Substitutions in a minibinder against ATP synthase subunit delta

The target is ATP synthase subunit delta from Clostridia bacterium.

Target sequence: MKKRQTVARRYAEAFFALALEQGLLEQVANDLELLRKTLEENRDLTLLVENQRIPAHRKYQVMGKIFAGRVENLTLNFLGVIFAKRREYYLKQIVAEFFQKADRHQGIMEVEIRTAVELSPETARSLETRLARSTGNKLRLKFRVQPELLGGALIRMGDKVIDGSVATKLKRLQQKLSSQGALS

Starting minibinder sequence: DVFSELDDFDEKLEKASSKELEELAEELEDKLDEEEDKEEVDEEKIEEIYEILKKIVKKTPSKKMSPKSRNFVQILLYLVKAFLSFFND

Predicted starting complex, target first:
């Protein structure tokens, strides 16, 4: 019973992280909502999916006929993995865990912004608005001044880092110009 | 034990077909499932599985794997990555 939740959380976490990395999080969330609604409205399809005696490739073919062109290929491929791994009776739990993860992600997202010099209030507000639109989240911004960056910005969002600093660009150029490939 | 033979393993990966790499990736994820069922999980073994899967994903362009096959291996890699994240908390 606790193992069933752990397995479902693992699959949901994996799919969430992959969808986020590919910039498809909104599309995949819509796909899973469509999937959930379709299963709720079609008892025969639910029974087919949950019946472990039905071959995984057959389940995948049926889902492809229903959903191809209506969902991302990533979503269909994920269902294929669930069927190949015989995890289909976790499917409802996987979808529920995914939406719990998505809800937490859409909460207050902490974003750390480091710049070489202090930003004007106007520039800081503009950046906040653009980041909020880009991420689709309410943001908690922490601005820090780090002169070592020399210019540009370093942005940390959870475990994702976008480093547009002058210091990093110079370090990369210095490494390219070195015959040794490293300057430790 | 398996770590001591990584150089030989790298050669096996270079020789493997795209189908063999898919089968290896699935076998590695099956081993993760077995570890998940254990009372005491061997985190070092799971990290080894993760490193091997990363190598397999890295080879998918040179093996000309289909987009479906690449996605399959990528999903398996993320399943192992998600498992490891539970130990970092």
């Amino acid at each position: 019973m606790k193992k069933r939740q752990t397995v479902a959380r693992r699959y949901a976490e994996a799919f969430f992280a992959l969808a986020l990395e590919q910039g498809l999080l909104e599309q995949v969330a819509n796909d899973l909502e469509l999937l959930r609604k379709t299963l709720e409205e079609n008892r025969d399809l639910t029974l087919l999916v949950e019946n472990q005696r039905i071959p995984a490739h057959r389940k995948y073919q049926v889902m492809g006929k229903i959903f191809a062109g209506r969902v991302e290929n990533l979503t269909l491929n994920f269902l294929g993995v669930i069927f190949a791994k015989r995890r289909e009776y976790y499917l409802k739990q996987i979808v529920a865990e995914f939406f719990q993860k998505a809800d937490r992600h859409q909460g207050i997202m902490e974003v750390e912004i480091r710049t070489a010099v202090e930003l004007s209030p106007e520039t800081a507000r503009s950046l906040e608005t653009r980041l909020a639109r880009s991420t689709g989240n309410k943001l908690r911004l922490k601005f820090r001044v780090q002169p070592e960056l020399l210019g540009g910005a370093l942005i940390r969002m959870g475990d994702k880092v976008i480093d547009g600093s002058v210091a990093t660009k110079l370090k990369r150029l210095q490494q390219k110009l070195s015959s040794q490939g490293a300057l430790s | 034990d398996v770590f001591s033979e990584l150089d030989d393993f790298d050669e096996k990966l270079e020789k493997a077909s795209s189908k063999e790499l898919e089968e290896l990736a699935e076998e590695l994820e099956d081993k993760l499932d077995e570890e998940e069922d254990k009372e005491e999980v061997d985190e070092e073994k799971i990290e080894e599985i993760y490193e091997i899967l990363k190598k397999i994903v890295k080879k998918t362009p040179s093996k000309k794997m289909s987009p479906k096959s690449r996605n399959f291996v990528q999903i398996l890699l993320y399943l192992v990555k998600a498992f490891l994240s539970f130990f970092n908390d």

All structures and changes in binding described here are computational predictions, and none is an experimental observation.

Trial 1 makes the substitution Asp33Ser in binder helix 2, where the aspartate forms salt bridges with target Arg10, Lys85 and Arg87. Predicted affinity falls sharply. The binder can no longer be placed reliably on the target. Losing a negative charge beside this basic patch may be the cause in this particular sequence, though that does not establish a general need for an acid here.

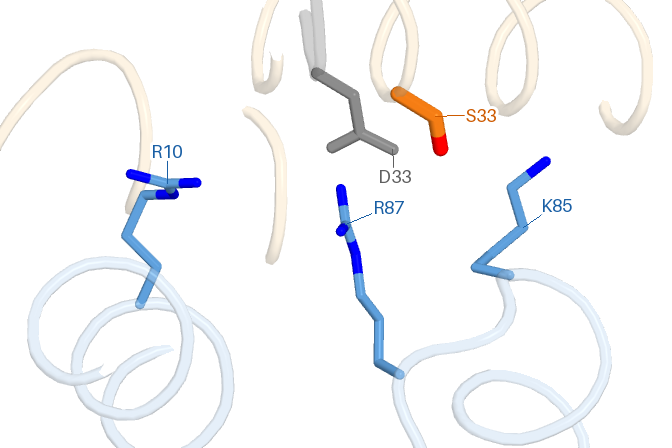
Asp33Ser, with the old side chain in gray, the new one in orange, and target Arg10, Lys85 and Arg87 in blue. In every panel, a dashed line is a polar contact in that particular model; the discussion ignores those that don't recur across predictions.

Trial 2 tests Leu79Glu in helix 4. The leucine rests against target Tyr11 and Ala14 and has a backbone hydrogen bond to Arg10. The variant is a far poorer predicted binder, with no dependable docked structure. A likely reason is that glutamate must shed water to occupy a site better suited to a nonpolar side chain.

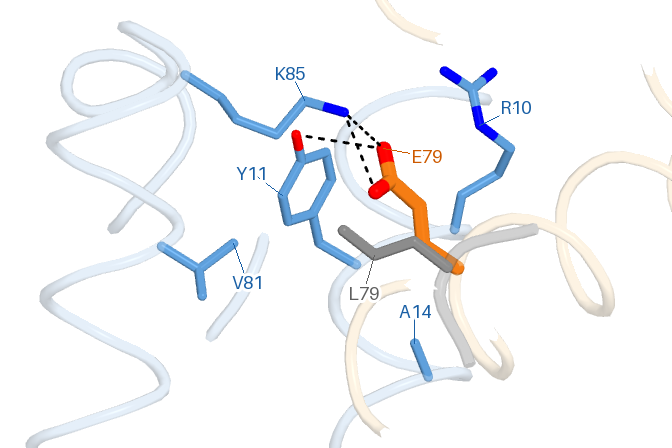
Leu79Glu beside target Arg10, Tyr11, Ala14, Val81 and Lys85.

Trial 3 combines Glu29Met + Asp33Gly in helix 2. Both acids pair with target Arg10 and Lys85, and Asp33 also reaches Arg87. Predicted affinity is essentially unchanged, and the starting design remains the parent sequence. Met29 lies against target Lys85 and makes a backbone hydrogen bond to it, while Gly33 only grazes it. Binder Asp30 loses its salt bridge to Lys85, but Asp37 gains one to Arg87, and Ile75 meets target Leu74. These new contacts may offset the losses, so Asp33 is dispensable in at least one setting.

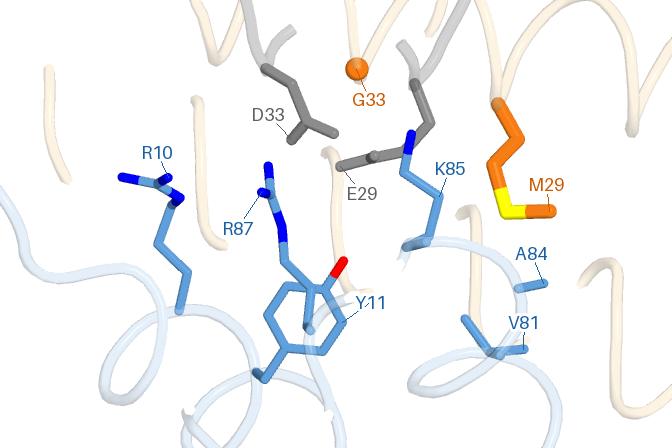
Glu29Met + Asp33Gly with nearby target residues, including Arg10, Lys85 and Arg87.

In trial 4, Lys68Val replaces a helix 4 lysine that leans on target Tyr60. Predicted affinity falls steeply, and no trustworthy arrangement of the complex emerges. Valine may be too short to reach the tyrosine ring, and its branching near the backbone is less favorable in a helix.

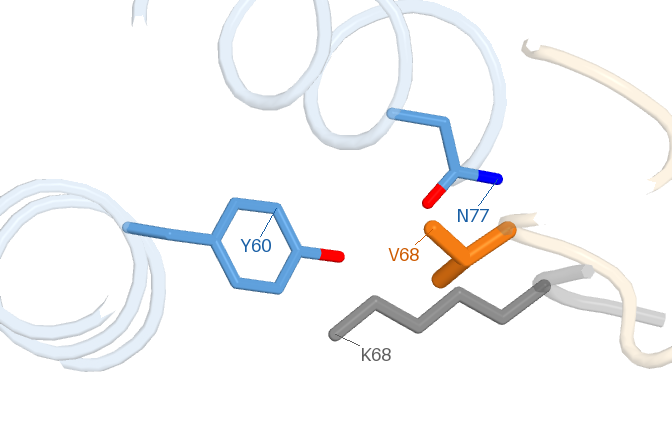
Lys68Val near target Tyr60 and Asn77.

Trial 5 makes Lys68Leu + Ala82Lys in helix 4. Lys68 contacts target Tyr60, and Ala82 sits against target Arg10, Glu13 and Ala14. This is a much poorer predicted binder, and its position on the target is uncertain. Lys82 could crowd the interface and repel Arg10, or the loss of Lys68 could again be responsible. The two effects cannot be separated.

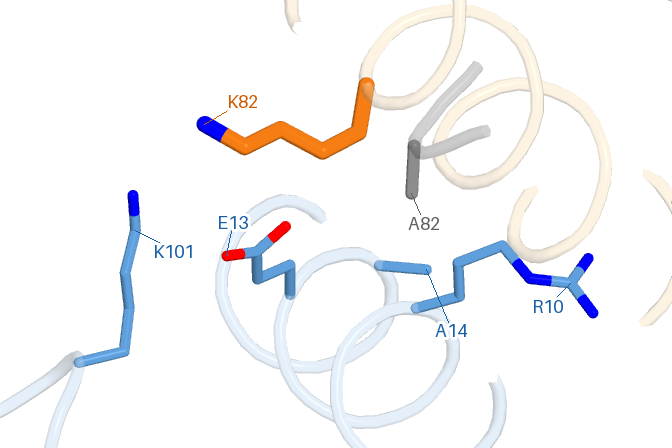
Ala82Lys with target Arg10, Glu13, Ala14 and Lys101.

Trial 6 introduces Glu29Asp + Asp33Tyr + Glu36Ala + Phe72Tyr. Between them, the helix 2 acids form salt bridges with target Arg10, Lys85 and Arg87, and Glu36 has a backbone hydrogen bond to target Lys3. Phe72, in helix 4, touches target Val81. There is a large fall in predicted affinity. No reliable complex is available to explain it, but removing two acids and shortening another plausibly weakens attraction to the basic patch.

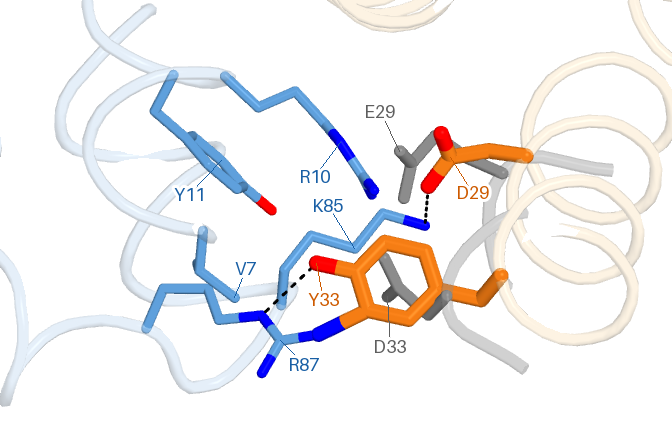
Asp33Tyr + Glu29Asp alongside target Val7, Arg10, Tyr11, Lys85 and Arg87.

Trial 7 puts Phe72Lys + Phe86Glu into helix 4, where Phe72 lies on target Val81 and Phe86 on target Arg9 and Arg10. Predicted affinity rises, and this variant becomes the parent sequence. Glu86 forms a salt bridge with Arg10 and contacts target Arg4 and Gln5, while Lys72 hardly reaches Val81. Binder Asn71 gains a hydrogen bond to target Asn77. Binder Glu29 and Asp33 give up their bridges to Arg10, and Asp30 its bridge to Lys85. An acid appears to suit the arginine-rich surroundings of position 86, although neither substitution is tested alone.

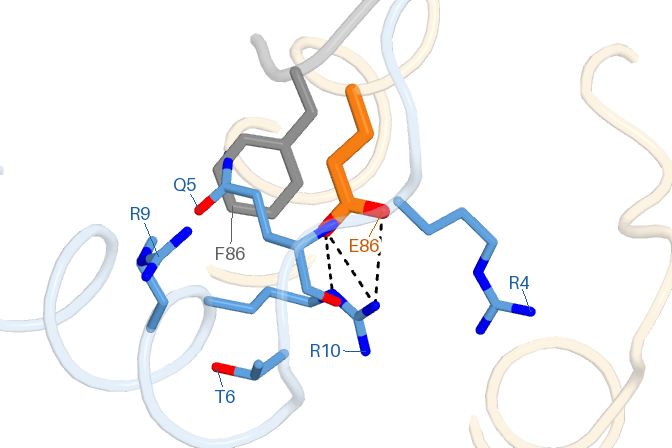
Phe86Glu among target Arg4, Gln5, Thr6, Arg9 and Arg10.

Trial 8 tests Glu36Trp + Phe83Trp. In the new parent sequence, Glu36 pairs with target Arg10, Lys85 and Arg87, and Phe83 in helix 4 rests on Arg10. The result is a poorer predicted binder. Trp36 spreads over target Val7, Arg10, Tyr11 and Arg87, and Trp83 keeps the Arg10 contact, but binder Asn71 loses its hydrogen bond to Asn77. The added aromatic surface probably fails to repay the lost charge pairing.

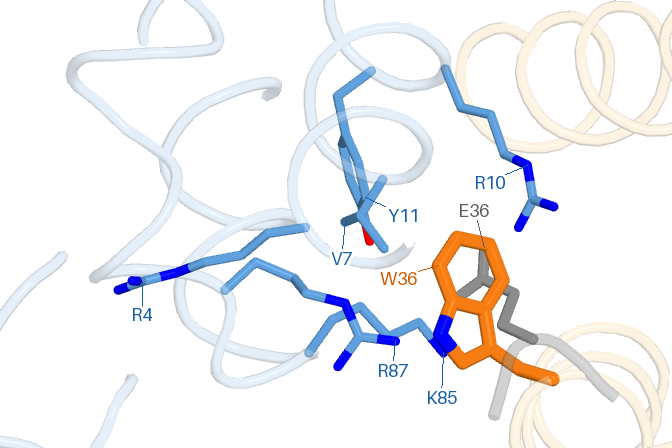
Glu36Trp with target Arg4, Val7, Arg10, Tyr11, Lys85 and Arg87.

Trial 9 makes Ile49Leu in helix 3, at a position with no consistent target contact. Predicted affinity holds about level, and the substitution is not kept. Leucine also stays clear of the target, as might be expected of a conservative exchange away from the interface.

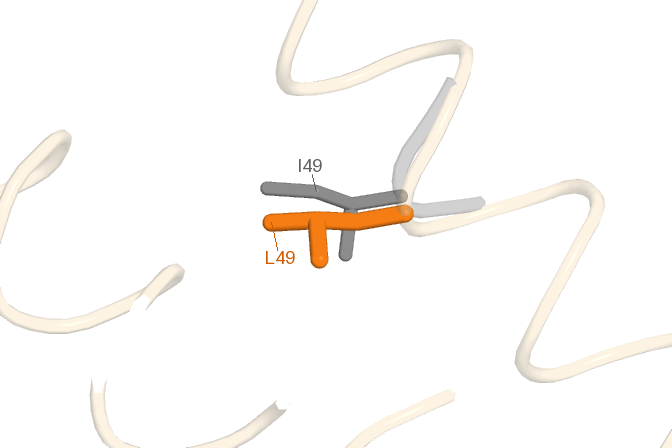
Ile49Leu, with no target residue near enough to draw.

Trial 10 combines Asp37Ser + Val41Ser + Leu79Val + Glu86Gln. Asp37 in helix 2 brushes target Arg87, and loop residue Val41 touches target Arg4. Leu79 contacts target Tyr11, Ala14 and Lys85, while Glu86 pairs with Arg10 and lies against Arg4 and Gln5. Predicted affinity falls. The binder shifts, neither serine holds a target contact, Val79 no longer reaches Lys85, and Gln86 offers Arg10 a hydrogen bond in place of the salt bridge. Reduced negative charge and smaller nonpolar side chains may both contribute.

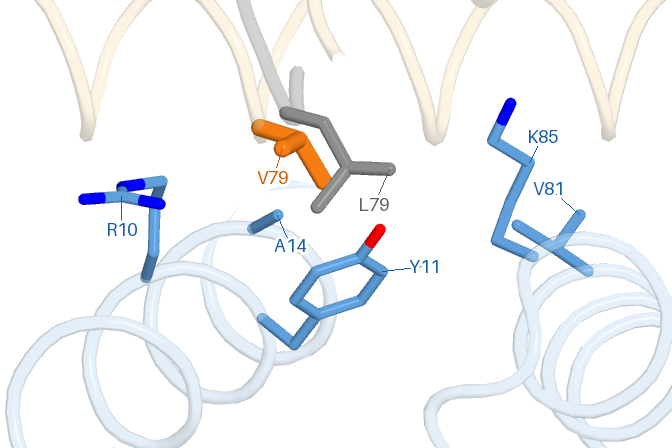
Leu79Val near target Arg10, Tyr11, Ala14, Val81 and Lys85.

Trial 11 introduces Glu29Trp + Ile75Leu + Phe83Ser + Glu86Trp. Glu29 touches target Lys85, Ile75 in helix 4 nestles against target Asn77, Phe78 and Val81, and both Phe83 and Glu86 engage target Arg10. The variant is a far poorer predicted binder. In a shifted complex, Trp29 contacts Val81 and Lys85, and Leu75 trades Asn77 for target Ala14 and Leu18. Ser83 hydrogen-bonds to Arg10, while Trp86 lies on target Thr6 and Arg9. Binder Lys68 and Asn71 part from target Tyr60 and Asn77, respectively. This displacement and the missing Glu86 salt bridge are plausible causes, but no single substitution can be blamed.

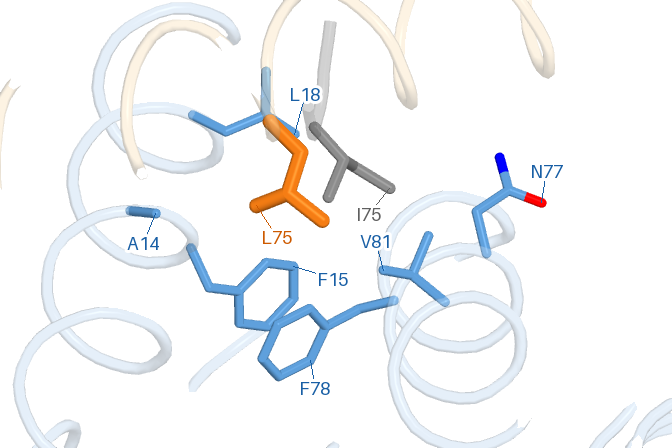
Ile75Leu surrounded by target Ala14, Phe15, Leu18, Asn77, Phe78 and Val81.

In trial 12, Met65Ile changes a binder loop residue that has no lasting contact with the target. Predicted affinity scarcely moves, so the parent sequence stands. Isoleucine finds no stable partner on the target either, which probably explains the lack of effect.

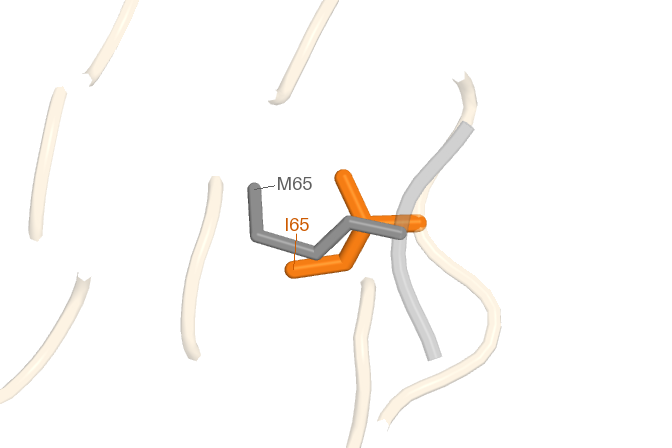
Met65Ile, with no target residue within drawing range.

Trial 13 tests Gln74Leu in helix 4. The glutamine touches target Leu18 and hydrogen-bonds to target Gln22. This gives a better predicted binder, which is carried forward as the parent sequence. Binder Leu74 keeps the Leu18 contact without the hydrogen bond. Nearby, binder Asn71 gains contact with the target's own Leu74, and binder Tyr78 loses its hydrogen bond to target Glu21. A nonpolar partner for Leu18 appears to be worth more here than the polar interactions given up.

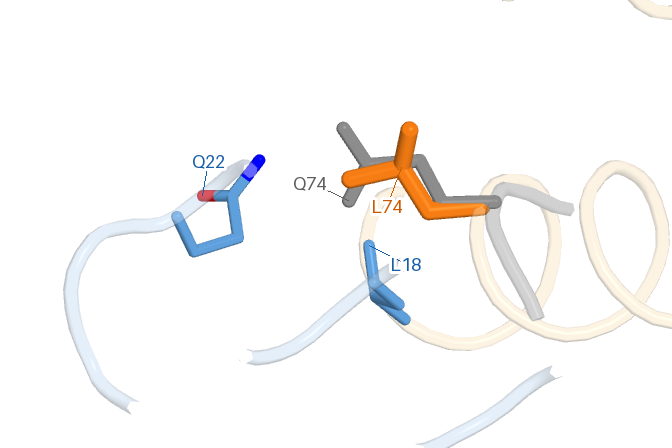
Gln74Leu beside target Leu18 and Gln22.

Trial 14 makes Glu36Lys + Glu86Leu. Glu36 pairs with target Arg10 and Arg87 and has a backbone hydrogen bond to target Arg4. Glu86 also pairs with Arg10 and contacts Arg4 and Gln5. Relative to the parent sequence, predicted affinity falls. Lys36 brings a positive charge close to Arg10 and Arg87, and Leu86 merely rests against Arg10. Binder Glu29, Asp30 and Asp33 pick up salt bridges, but these apparently cannot make up for the repulsion and the missing glutamates.

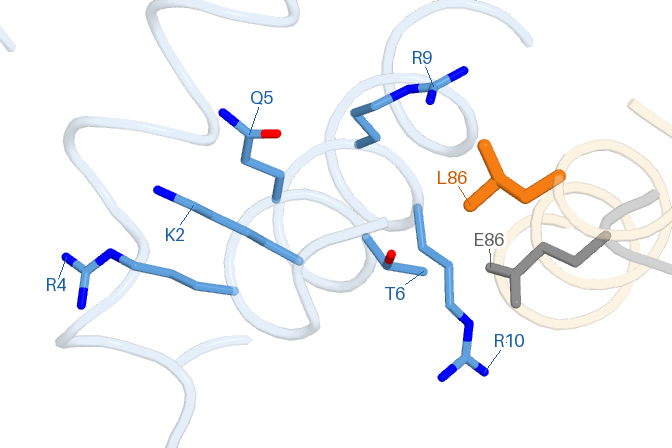
Glu86Leu with target Lys2, Arg4, Gln5, Thr6, Arg9 and Arg10.

Trial 15 combines Asp33Ser + Pro67Glu + Leu79Ile + Ala82Val. Asp33 now pairs only with target Lys85, and Pro67 in helix 4 has no regular target contact. Leu79 touches target Tyr11, Ala14 and Lys85, and Ala82 touches target Arg10 and Glu13. Predicted affinity rises, and all four substitutions are kept. Glu67 hydrogen-bonds to target Asn73, Ile79 fits against Arg10, Tyr11 and Ala14, and Val82 adds contact with Ala14. Ser33 only skims Lys85 and Arg87, and binder Glu29 loses a salt bridge to Lys85. However, binder Asp37 gains a bridge to Arg87, and Glu36 a hydrogen bond to Tyr11. A closer fit along helix 4 may explain the gain, though the credit cannot be divided. Asp33Ser, so costly in trial 1, is perhaps tolerated because Glu36 and Glu86 now serve the arginines that Asp33 once engaged.

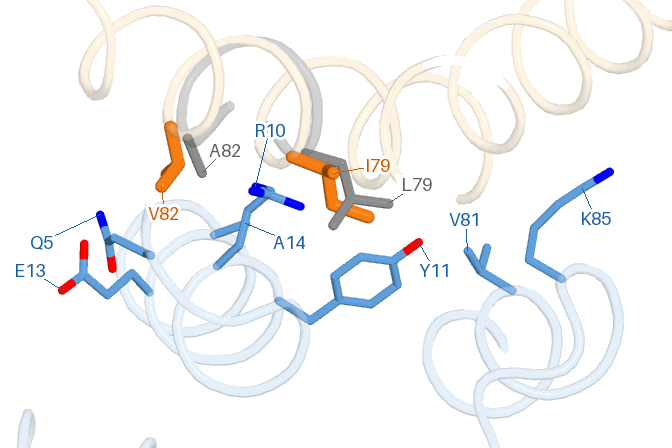
Leu79Ile + Ala82Val with nearby target residues, including Arg10, Tyr11, Glu13 and Ala14.

The best design overall comes from trial 15 and is a far better predicted binder than the start, with a confidently modelled interface. It carries Asp33Ser + Pro67Glu + Phe72Lys + Gln74Leu + Leu79Ile + Ala82Val + Phe86Glu.

Final sequence: DVFSELDDFDEKLEKASSKELEELAEELEDKLSEEEDKEEVDEEKIEEIYEILKKIVKKTPSKKMSEKSRNKVLILLYIVKVFLSEFND

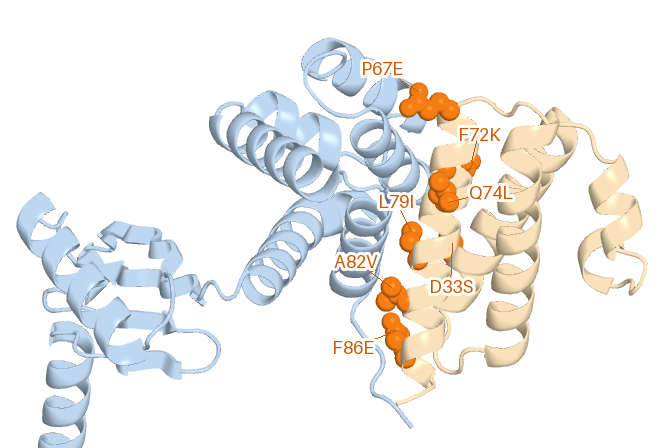
The whole final complex, with the target in pale blue, the binder in pale orange, and side chains that differ from the start as orange spheres.

Against this target, the predictions favor a largely nonpolar face on binder helix 4. Leu74, Ile75, Tyr78, Ile79 and Val82 together cover target Tyr11, Ala14, Ala17, Leu18, Phe78 and Val81, and Leu74 is the only improvement demonstrated on its own. At one end of this face, binder Glu67 and Asn71 hydrogen-bond to target Asn73 and Asn77, and the long side chain of Lys68 lies on target Tyr60. Around target Arg4, Arg10 and Arg87, the predictions favor acids, especially binder Glu36 and Glu86, supported by Asp37 and by Phe83 resting on Arg10. The need for an acid at binder position 33 depends on the rest of the sequence.

The predictions argue against glutamate at binder position 79 and valine at 68. Less certainly, since the evidence comes from combined substitutions, they also disfavor lysine at 82, a positive or bulky aromatic side chain at 36, and giving up the negative charge at 86.